Q: The target is the co-chaperone DjlA N-terminal domain-containing protein from Maribacter.

Target sequence: MEFNLAEKLAIVKMIYSMVYADGVVHKGEINEVSKLMNVIDFDSNHIQFAQNIEKQQSVAILQEMTQEKKIALTRILEDIAKADGFVHEKETELLNSLYTALEV

Starting nanobody: EVQLQASGGGLVQPGGSLRLSCAASGIVSRISTMSWYRQAPGKQREVVATITRGGIAIYQDSVEGRFTISRDMAKNTVYLQMNSLKPEDTAVYFCNAATRGDRTLNYWGQGTQVTVSS

Computed backbone of the complex, before any changes:
Amino acid sequence: MEFNLAEKLAIVKMIYSMVYADGVVHKGEINEVSKLMNVIDFDSNHIQFAQNIEKQQSVAILQEMTQEKKIALTRILEDIAKADGFVHEKETELLNSLYTALEV
Amino acid sequence: EVQLQASGGGLVQPGGSLRLSCAASGIVSRISTMSWYRQAPGKQREVVATITRGGIAIYQDSVEGRFTISRDMAKNTVYLQMNSLKPEDTAVYFCNAATRGDRTLNYWGQGTQVTVSS
């Protein structure tokens, strides 16, 4: 499964928005973001580029993905959460929001 | 099976403008996202702007407000309008097209040189 540039940017924007939503970043969340970037082969030099997307635009980009890519994204996020051994409230909210927006 | 032809580069003074074009041909129905990258001498290639099939445009901080990416879906052509050019914008500009579907394929055009010099 290979995401294109716009899809990668949207994924990163979504997770960064959730991680920084309340101004509190847990160390486990930093590790999870790093794992996500490695799994989707995201160039870390493009983090600032991803921040230039509005959250609503990131959702619209993800909604245009194939059903297979939508399912693959949710599996990637679930596997990363399971690998850390616990699920934070922010991760649960992200997954639920994505399930609703992507209709998966 | 997608070919990209970039054009519109040139020499311009600081504060000037150029418009780059990138025409896609071949099996263009699968193109989803088109982007402009640039590479200055001795530096890594960097993304400048990207535009989705739905028309969402995303810009690098250093060009936002000065550059505008657009596409003509009927002509399968992406444009980069570059205004208020600075010497720092000097680079070879490359267009890229990424396909739809589960497996993203990336196609690259030949570069077009943009030189901003007094």

A: Every effect on binding described here comes from scoring a computed structure, not from an experiment.

Q: The first design makes binder edits I56L and T104Y. I56 rests against target Q57, A60 and I61, while T104 hydrogen-bonds to target K69 and the backbone of E2 and N4. What happens?

A: The pair is predicted to diminish binding sharply, and the binder cannot be placed reliably. Tyrosine may be too large for threonine's site.

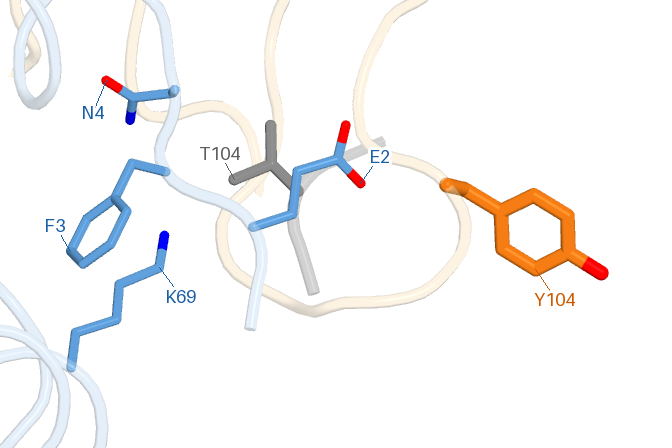
T104Y overlaid on the earlier pose, with the old side chain gray, the new orange, and target E2, F3, N4 and K69 blue. Here and below, any dashes link polar atoms that lie close in one sampled model; the text follows the consensus of the predictions, so the two can differ.

Q: What about G54D and I58F in CDR2? G54 grazes target E64, and I58 lies against target F49 and I53.

A: The modelled interface deteriorates badly, leaving no dependable pose. Aspartate might repel E64, or phenylalanine might crowd its hydrophobic neighbours.

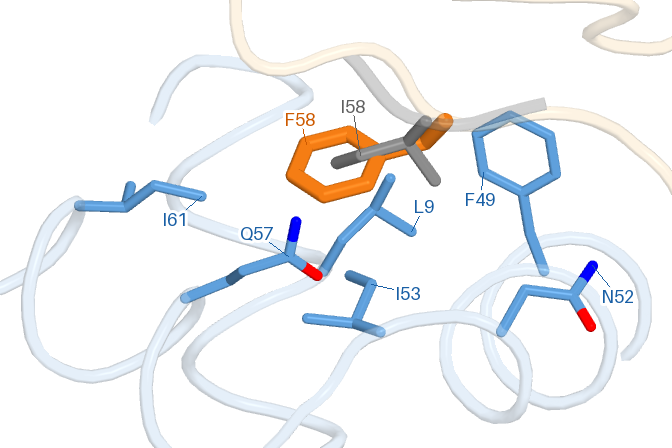
I58F near target F49 and I53.

Q: Next are D102Y and R103I in CDR3. D102 touches target M1 and E68 and hydrogen-bonds to T66 and the E2 backbone. R103 has no steady partner.

A: They are predicted to be neutral and are not kept. Y102 retains the M1, E2 and E68 contacts. Removing a negative charge beside E68 may offset two lost hydrogen bonds, to T66 and from binder T104 to target N4.

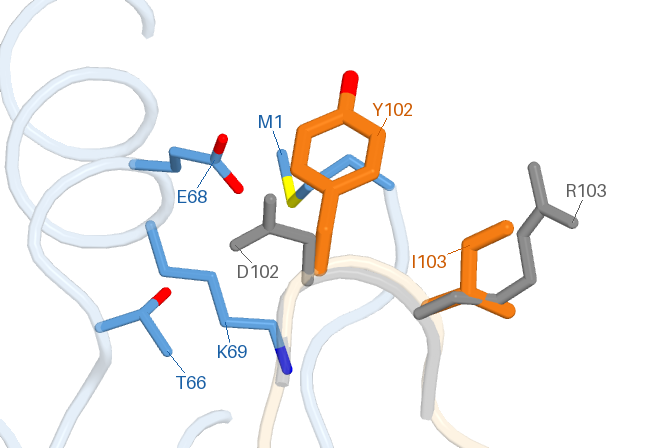
D102Y and R103I with target M1, T66, E68 and K69.

Q: And T50Y with G101W? T50 meets target F49, and the G101 backbone bonds to target K69.

A: This is far inferior by the score, with no trustworthy placement. Either site may lack room for a ring.

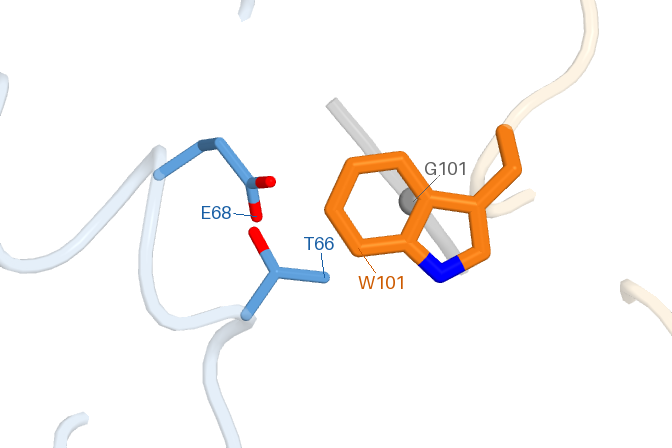
G101W overlaid on the earlier pose, beside target T66 and E68.

Q: How do S32L and Y59K fare? S32 brushes target N4, and the Y59 backbone bonds to target N52.

A: They are predicted to destabilize the complex greatly. With the pose uncertain, no contacts explain why.

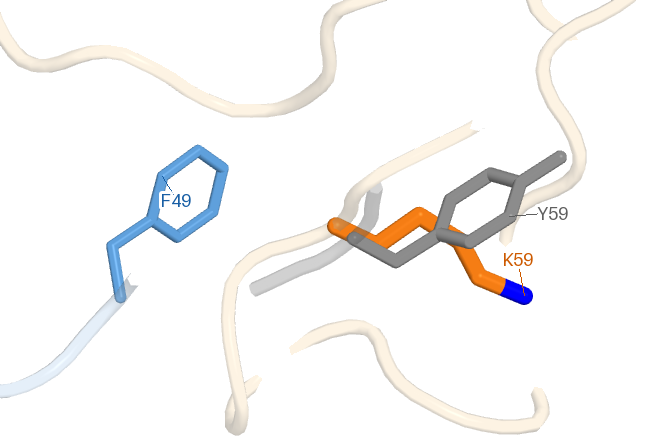
Y59K near target F49.

Q: What if I56F and T104K replace the packing on target Q57, A60 and I61 and the bonds to E2, N4 and K69?

A: That is predicted to be strongly deleterious, and no clear pose emerges. Lysine beside target K69 could bring charge repulsion.

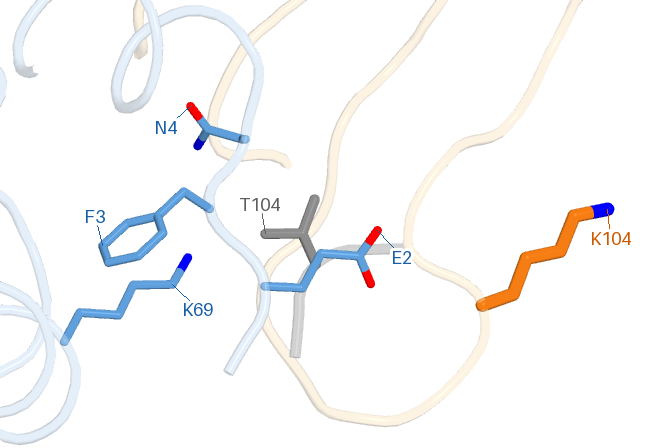
T104K overlaid on the earlier pose, with target E2, F3, N4 and K69.

Q: Then come T33N and T104V. T33, in CDR1, skims target N4 and A6, and T104 has those same hydrogen bonds.

A: The modelled interface improves, and this becomes the working design. N33 bonds to N4 and packs against A6. V104 keeps a backbone bond to target E2 and nestles against E2, F3 and N4, while the backbones of binder T99 and R100 gain bonds to target N4 and K69, respectively. Valine swaps threonine's hydroxyl for a methyl at similar size, which may suit F3, though either edit could be responsible.

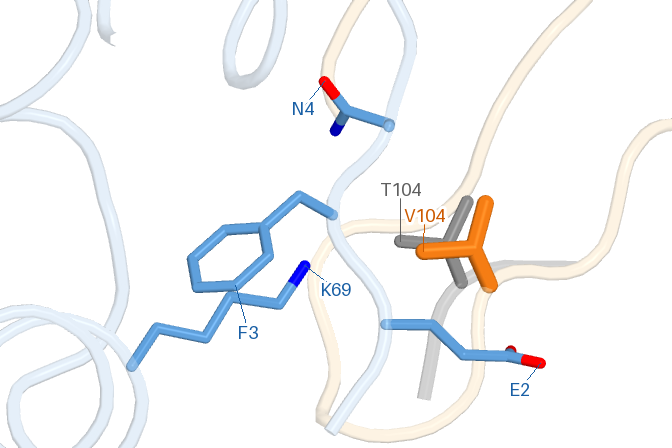
T104V among target E2, F3, N4 and K69.

Q: What about S32G with D102Y? S32 now bonds to target N4, while D102 touches target M1 and pairs backbones with E2.

A: These are predicted to boost binding, and both join the working design. Y102 keeps those contacts and adds a bond to the M1 backbone and packing on target E68, although binder residues 32 and 33 lose their N4 bonds. A neutral ring plausibly suits acidic E68 better than aspartate does. Still, D102Y gave no gain alongside R103I, so context or S32G may matter.

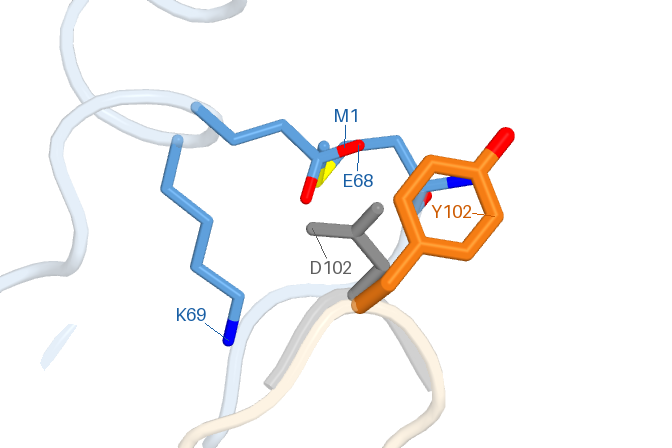
D102Y with target M1, E68 and K69.

Q: G32A and R103V change residues that only brush the target, at N4 and at M1 and E2 respectively. Do they matter?

A: The design is inferior by the score. Both new residues remain peripheral, and binder N33 even regains its N4 bond, so the contacts leave the decline unexplained.

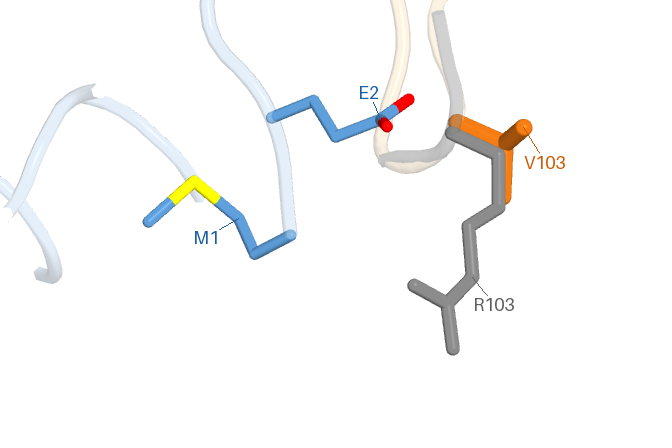
R103V near target M1 and E2.

Q: And I56F with R100Y? I56 covers target Q57, A60 and I61, and R100 bonds to target K69 and the E64 backbone.

A: Binding is predicted to diminish greatly. Y100 packs along target E64, M65 and T66 but loses the K69 bond, F56 reaches only Q57, and binder T52 loses a bond to E64. The new packing apparently cannot repay those losses.

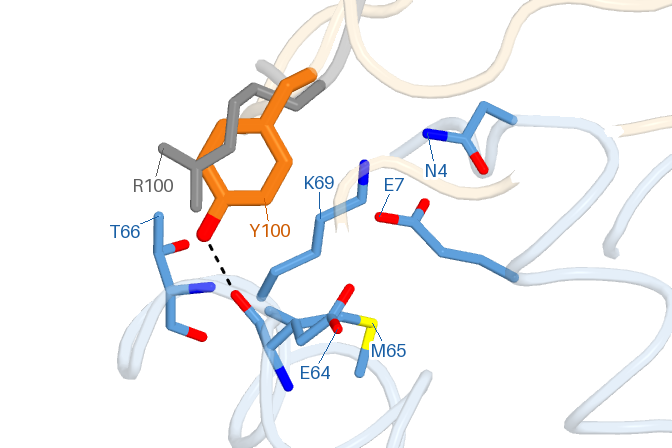
R100Y with target E64, M65, T66 and K69.

Q: Next are S35K and V104L. S35 lightly touches target L5, and V104 sits against target E2, F3 and N4.

A: The modelled interface deteriorates severely, with no reliable pose. Lysine may put a charge against hydrophobic L5, or leucine may overfill valine's place.

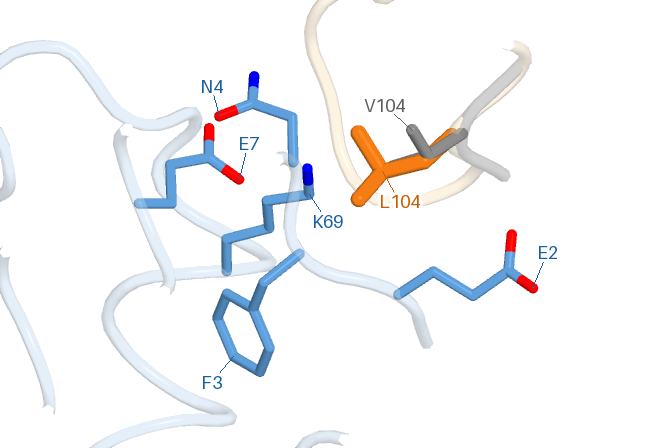
V104L overlaid on the earlier pose, beside target E2, F3 and N4.

Q: What of I58A and R100K, where I58 meets target F49 and I53 and R100 bonds to target E64 and K69?

A: They are predicted to be highly deleterious. A58 keeps both partners, presumably burying less surface. K100 loses both bonds, suggesting that positive charge alone cannot replace arginine.

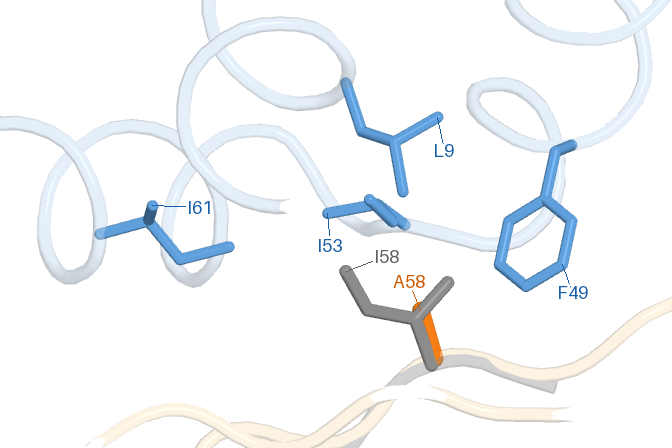
I58A near target F49 and I53.

Q: How about I56L with V104Y, at the target's Q57, A60 and I61 patch and its E2 to N4 stretch?

A: The result is far inferior to the working design by the score. The binder adopts another pose, with L56 on target M37 and F42 and Y104 on target K35 and N38, perhaps because the original site cannot accommodate them.

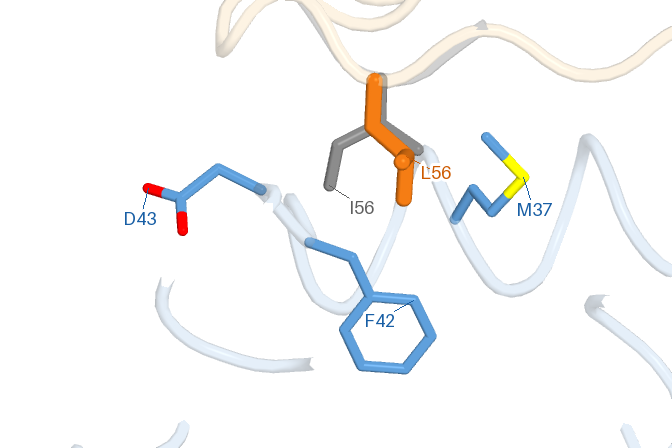
I56L with the old binder overlaid on the new pose, near target M37, F42 and D43.

Q: And T52R with A98M? T52 touches target I61 and bonds to E64, while A98 grazes target N4.

A: These are predicted to destabilize the complex markedly, and its geometry becomes uncertain. Either long side chain might be hard to fit.

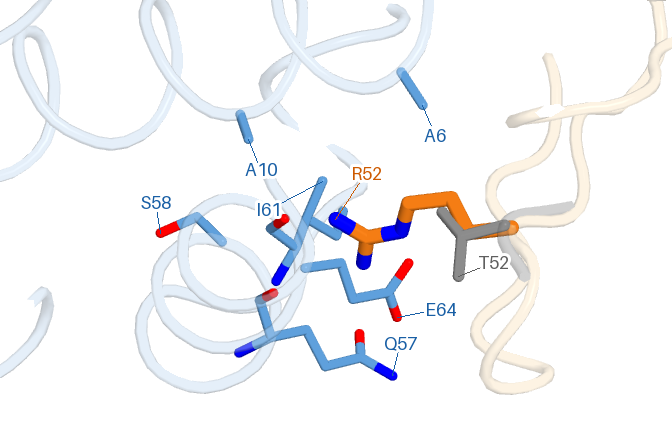
T52R overlaid on the earlier pose, near target I61 and E64.

Q: What do I58V and Y102I do? I58 contacts target F49 and I53, and Y102 contacts target M1, E2 and E68.

A: They are predicted to be neutral, so the working design stands. V58 keeps its partners and adds target N52. I102 loses the M1 hydrogen bond but preserves the packing and E2 backbone pairing, which may matter more.

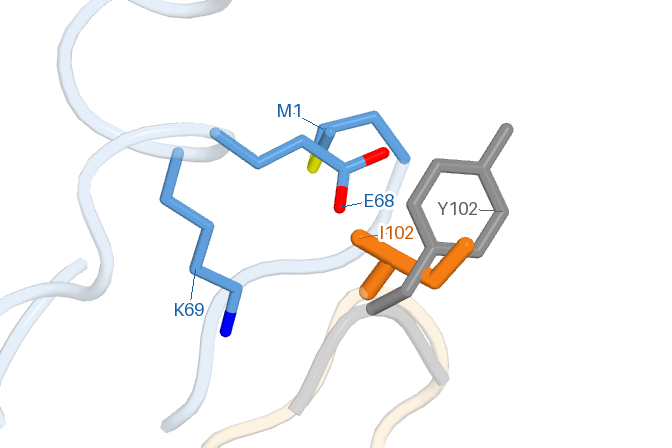
Y102I with target M1, E68 and K69.

Q: Then N33F and V104T, where N33 rests on target A6 and V104 on target E2, F3 and N4?

A: Binding is predicted to diminish steeply, without a credible pose. Phenylalanine may crowd A6, and threonine may give up hydrophobic contact.

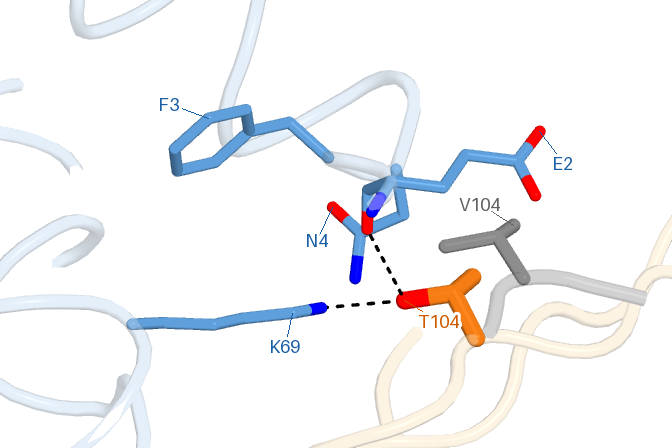
V104T with target E2, F3, N4 and K69.

Q: Suppose V104T comes instead with I56V, shortening the residue on target Q57, A60 and I61?

A: That is also far inferior by the score. T104 recovers its original hydrogen bonds but loses target F3, and V56 loses A60. Nonpolar packing seems worth more here than extra hydrogen bonds, though neither edit is isolated.

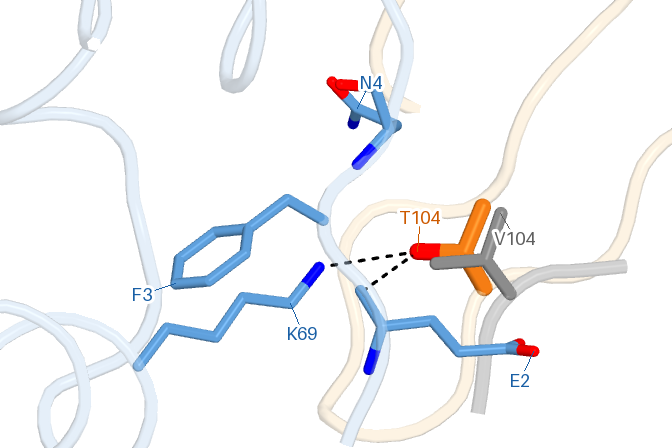
V104T beside target E2, F3, N4 and K69.

Q: What about T52R with G54Y? T52 and the G54 backbone both bond to target E64, and T52 touches target I61.

A: The modelled interface deteriorates greatly, leaving the placement unresolved. This part of CDR2 may lie too close to the target for bulky residues.

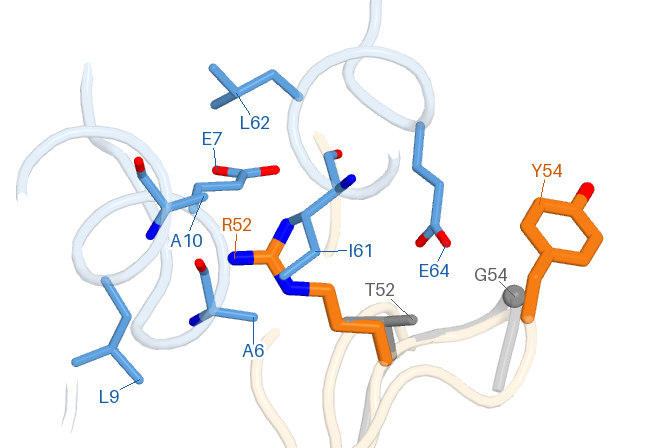
G54Y and T52R overlaid on the earlier pose, near target I61 and E64.

Q: And N33V with S35I, where N33 packs against target A6 and S35 skims target L5?

A: The pair is predicted to be very deleterious, with no convincing pose. Branched nonpolar side chains may fit poorly here despite the nonpolar neighbours.

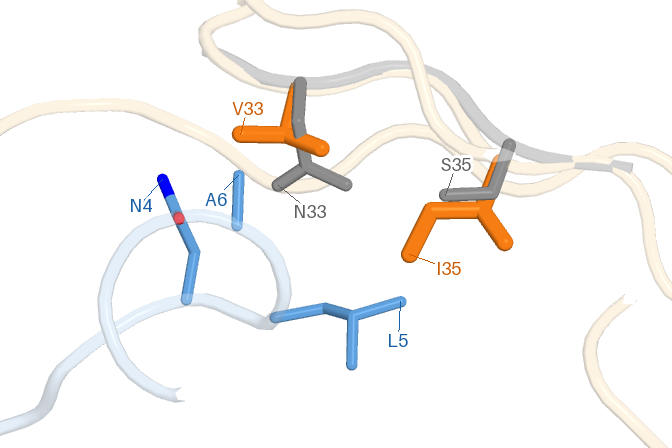
N33V and S35I overlaid on the earlier pose, with target N4, L5 and A6.

Q: Which design comes out best overall?

A: The one carrying S32G, T33N, D102Y and T104V. It is far superior to the start by the score, and its interface is predicted with confidence.

Its sequence: EVQLQASGGGLVQPGGSLRLSCAASGIVSRIGNMSWYRQAPGKQREVVATITRGGIAIYQDSVEGRFTISRDMAKNTVYLQMNSLKPEDTAVYFCNAATRGYRVLNYWGQGTQVTVSS

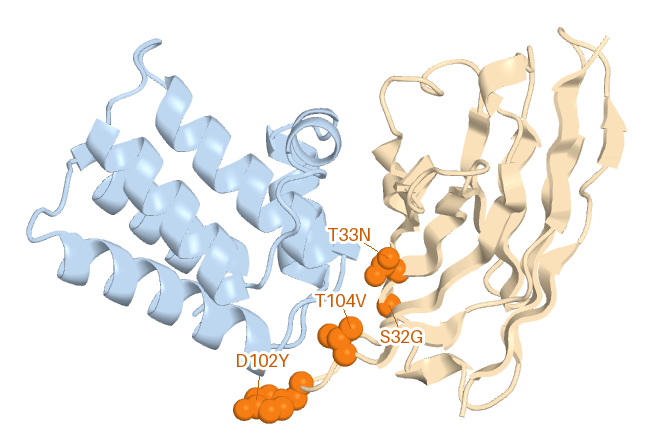
The final complex, with the target pale blue, the binder pale orange and the changed side chains as orange spheres.

Q: What does this target want from a binder?

A: The predictions favor a CDR3 whose backbone bonds to target E2, N4 and K69. They favor compact, nonpolar valine at binder 104 against target F3, an uncharged packing residue such as tyrosine or isoleucine at 102 against target M1 and E68, and arginine at 100 reaching the target's E64 backbone.

In CDR2 they favor isoleucine at 56 on target Q57, A60 and I61, isoleucine or valine at 58 on target F49 and I53, and small T52 and G54 beside target E64. In CDR1 they favor G32, N33 and S35.

Because the edits come in pairs, individual preferences are inferences. The predictions argue against added bulk at binder 33, 35, 52, 54 and 104, against reshaping I56, and against trading snug nonpolar contacts for hydrogen bonds.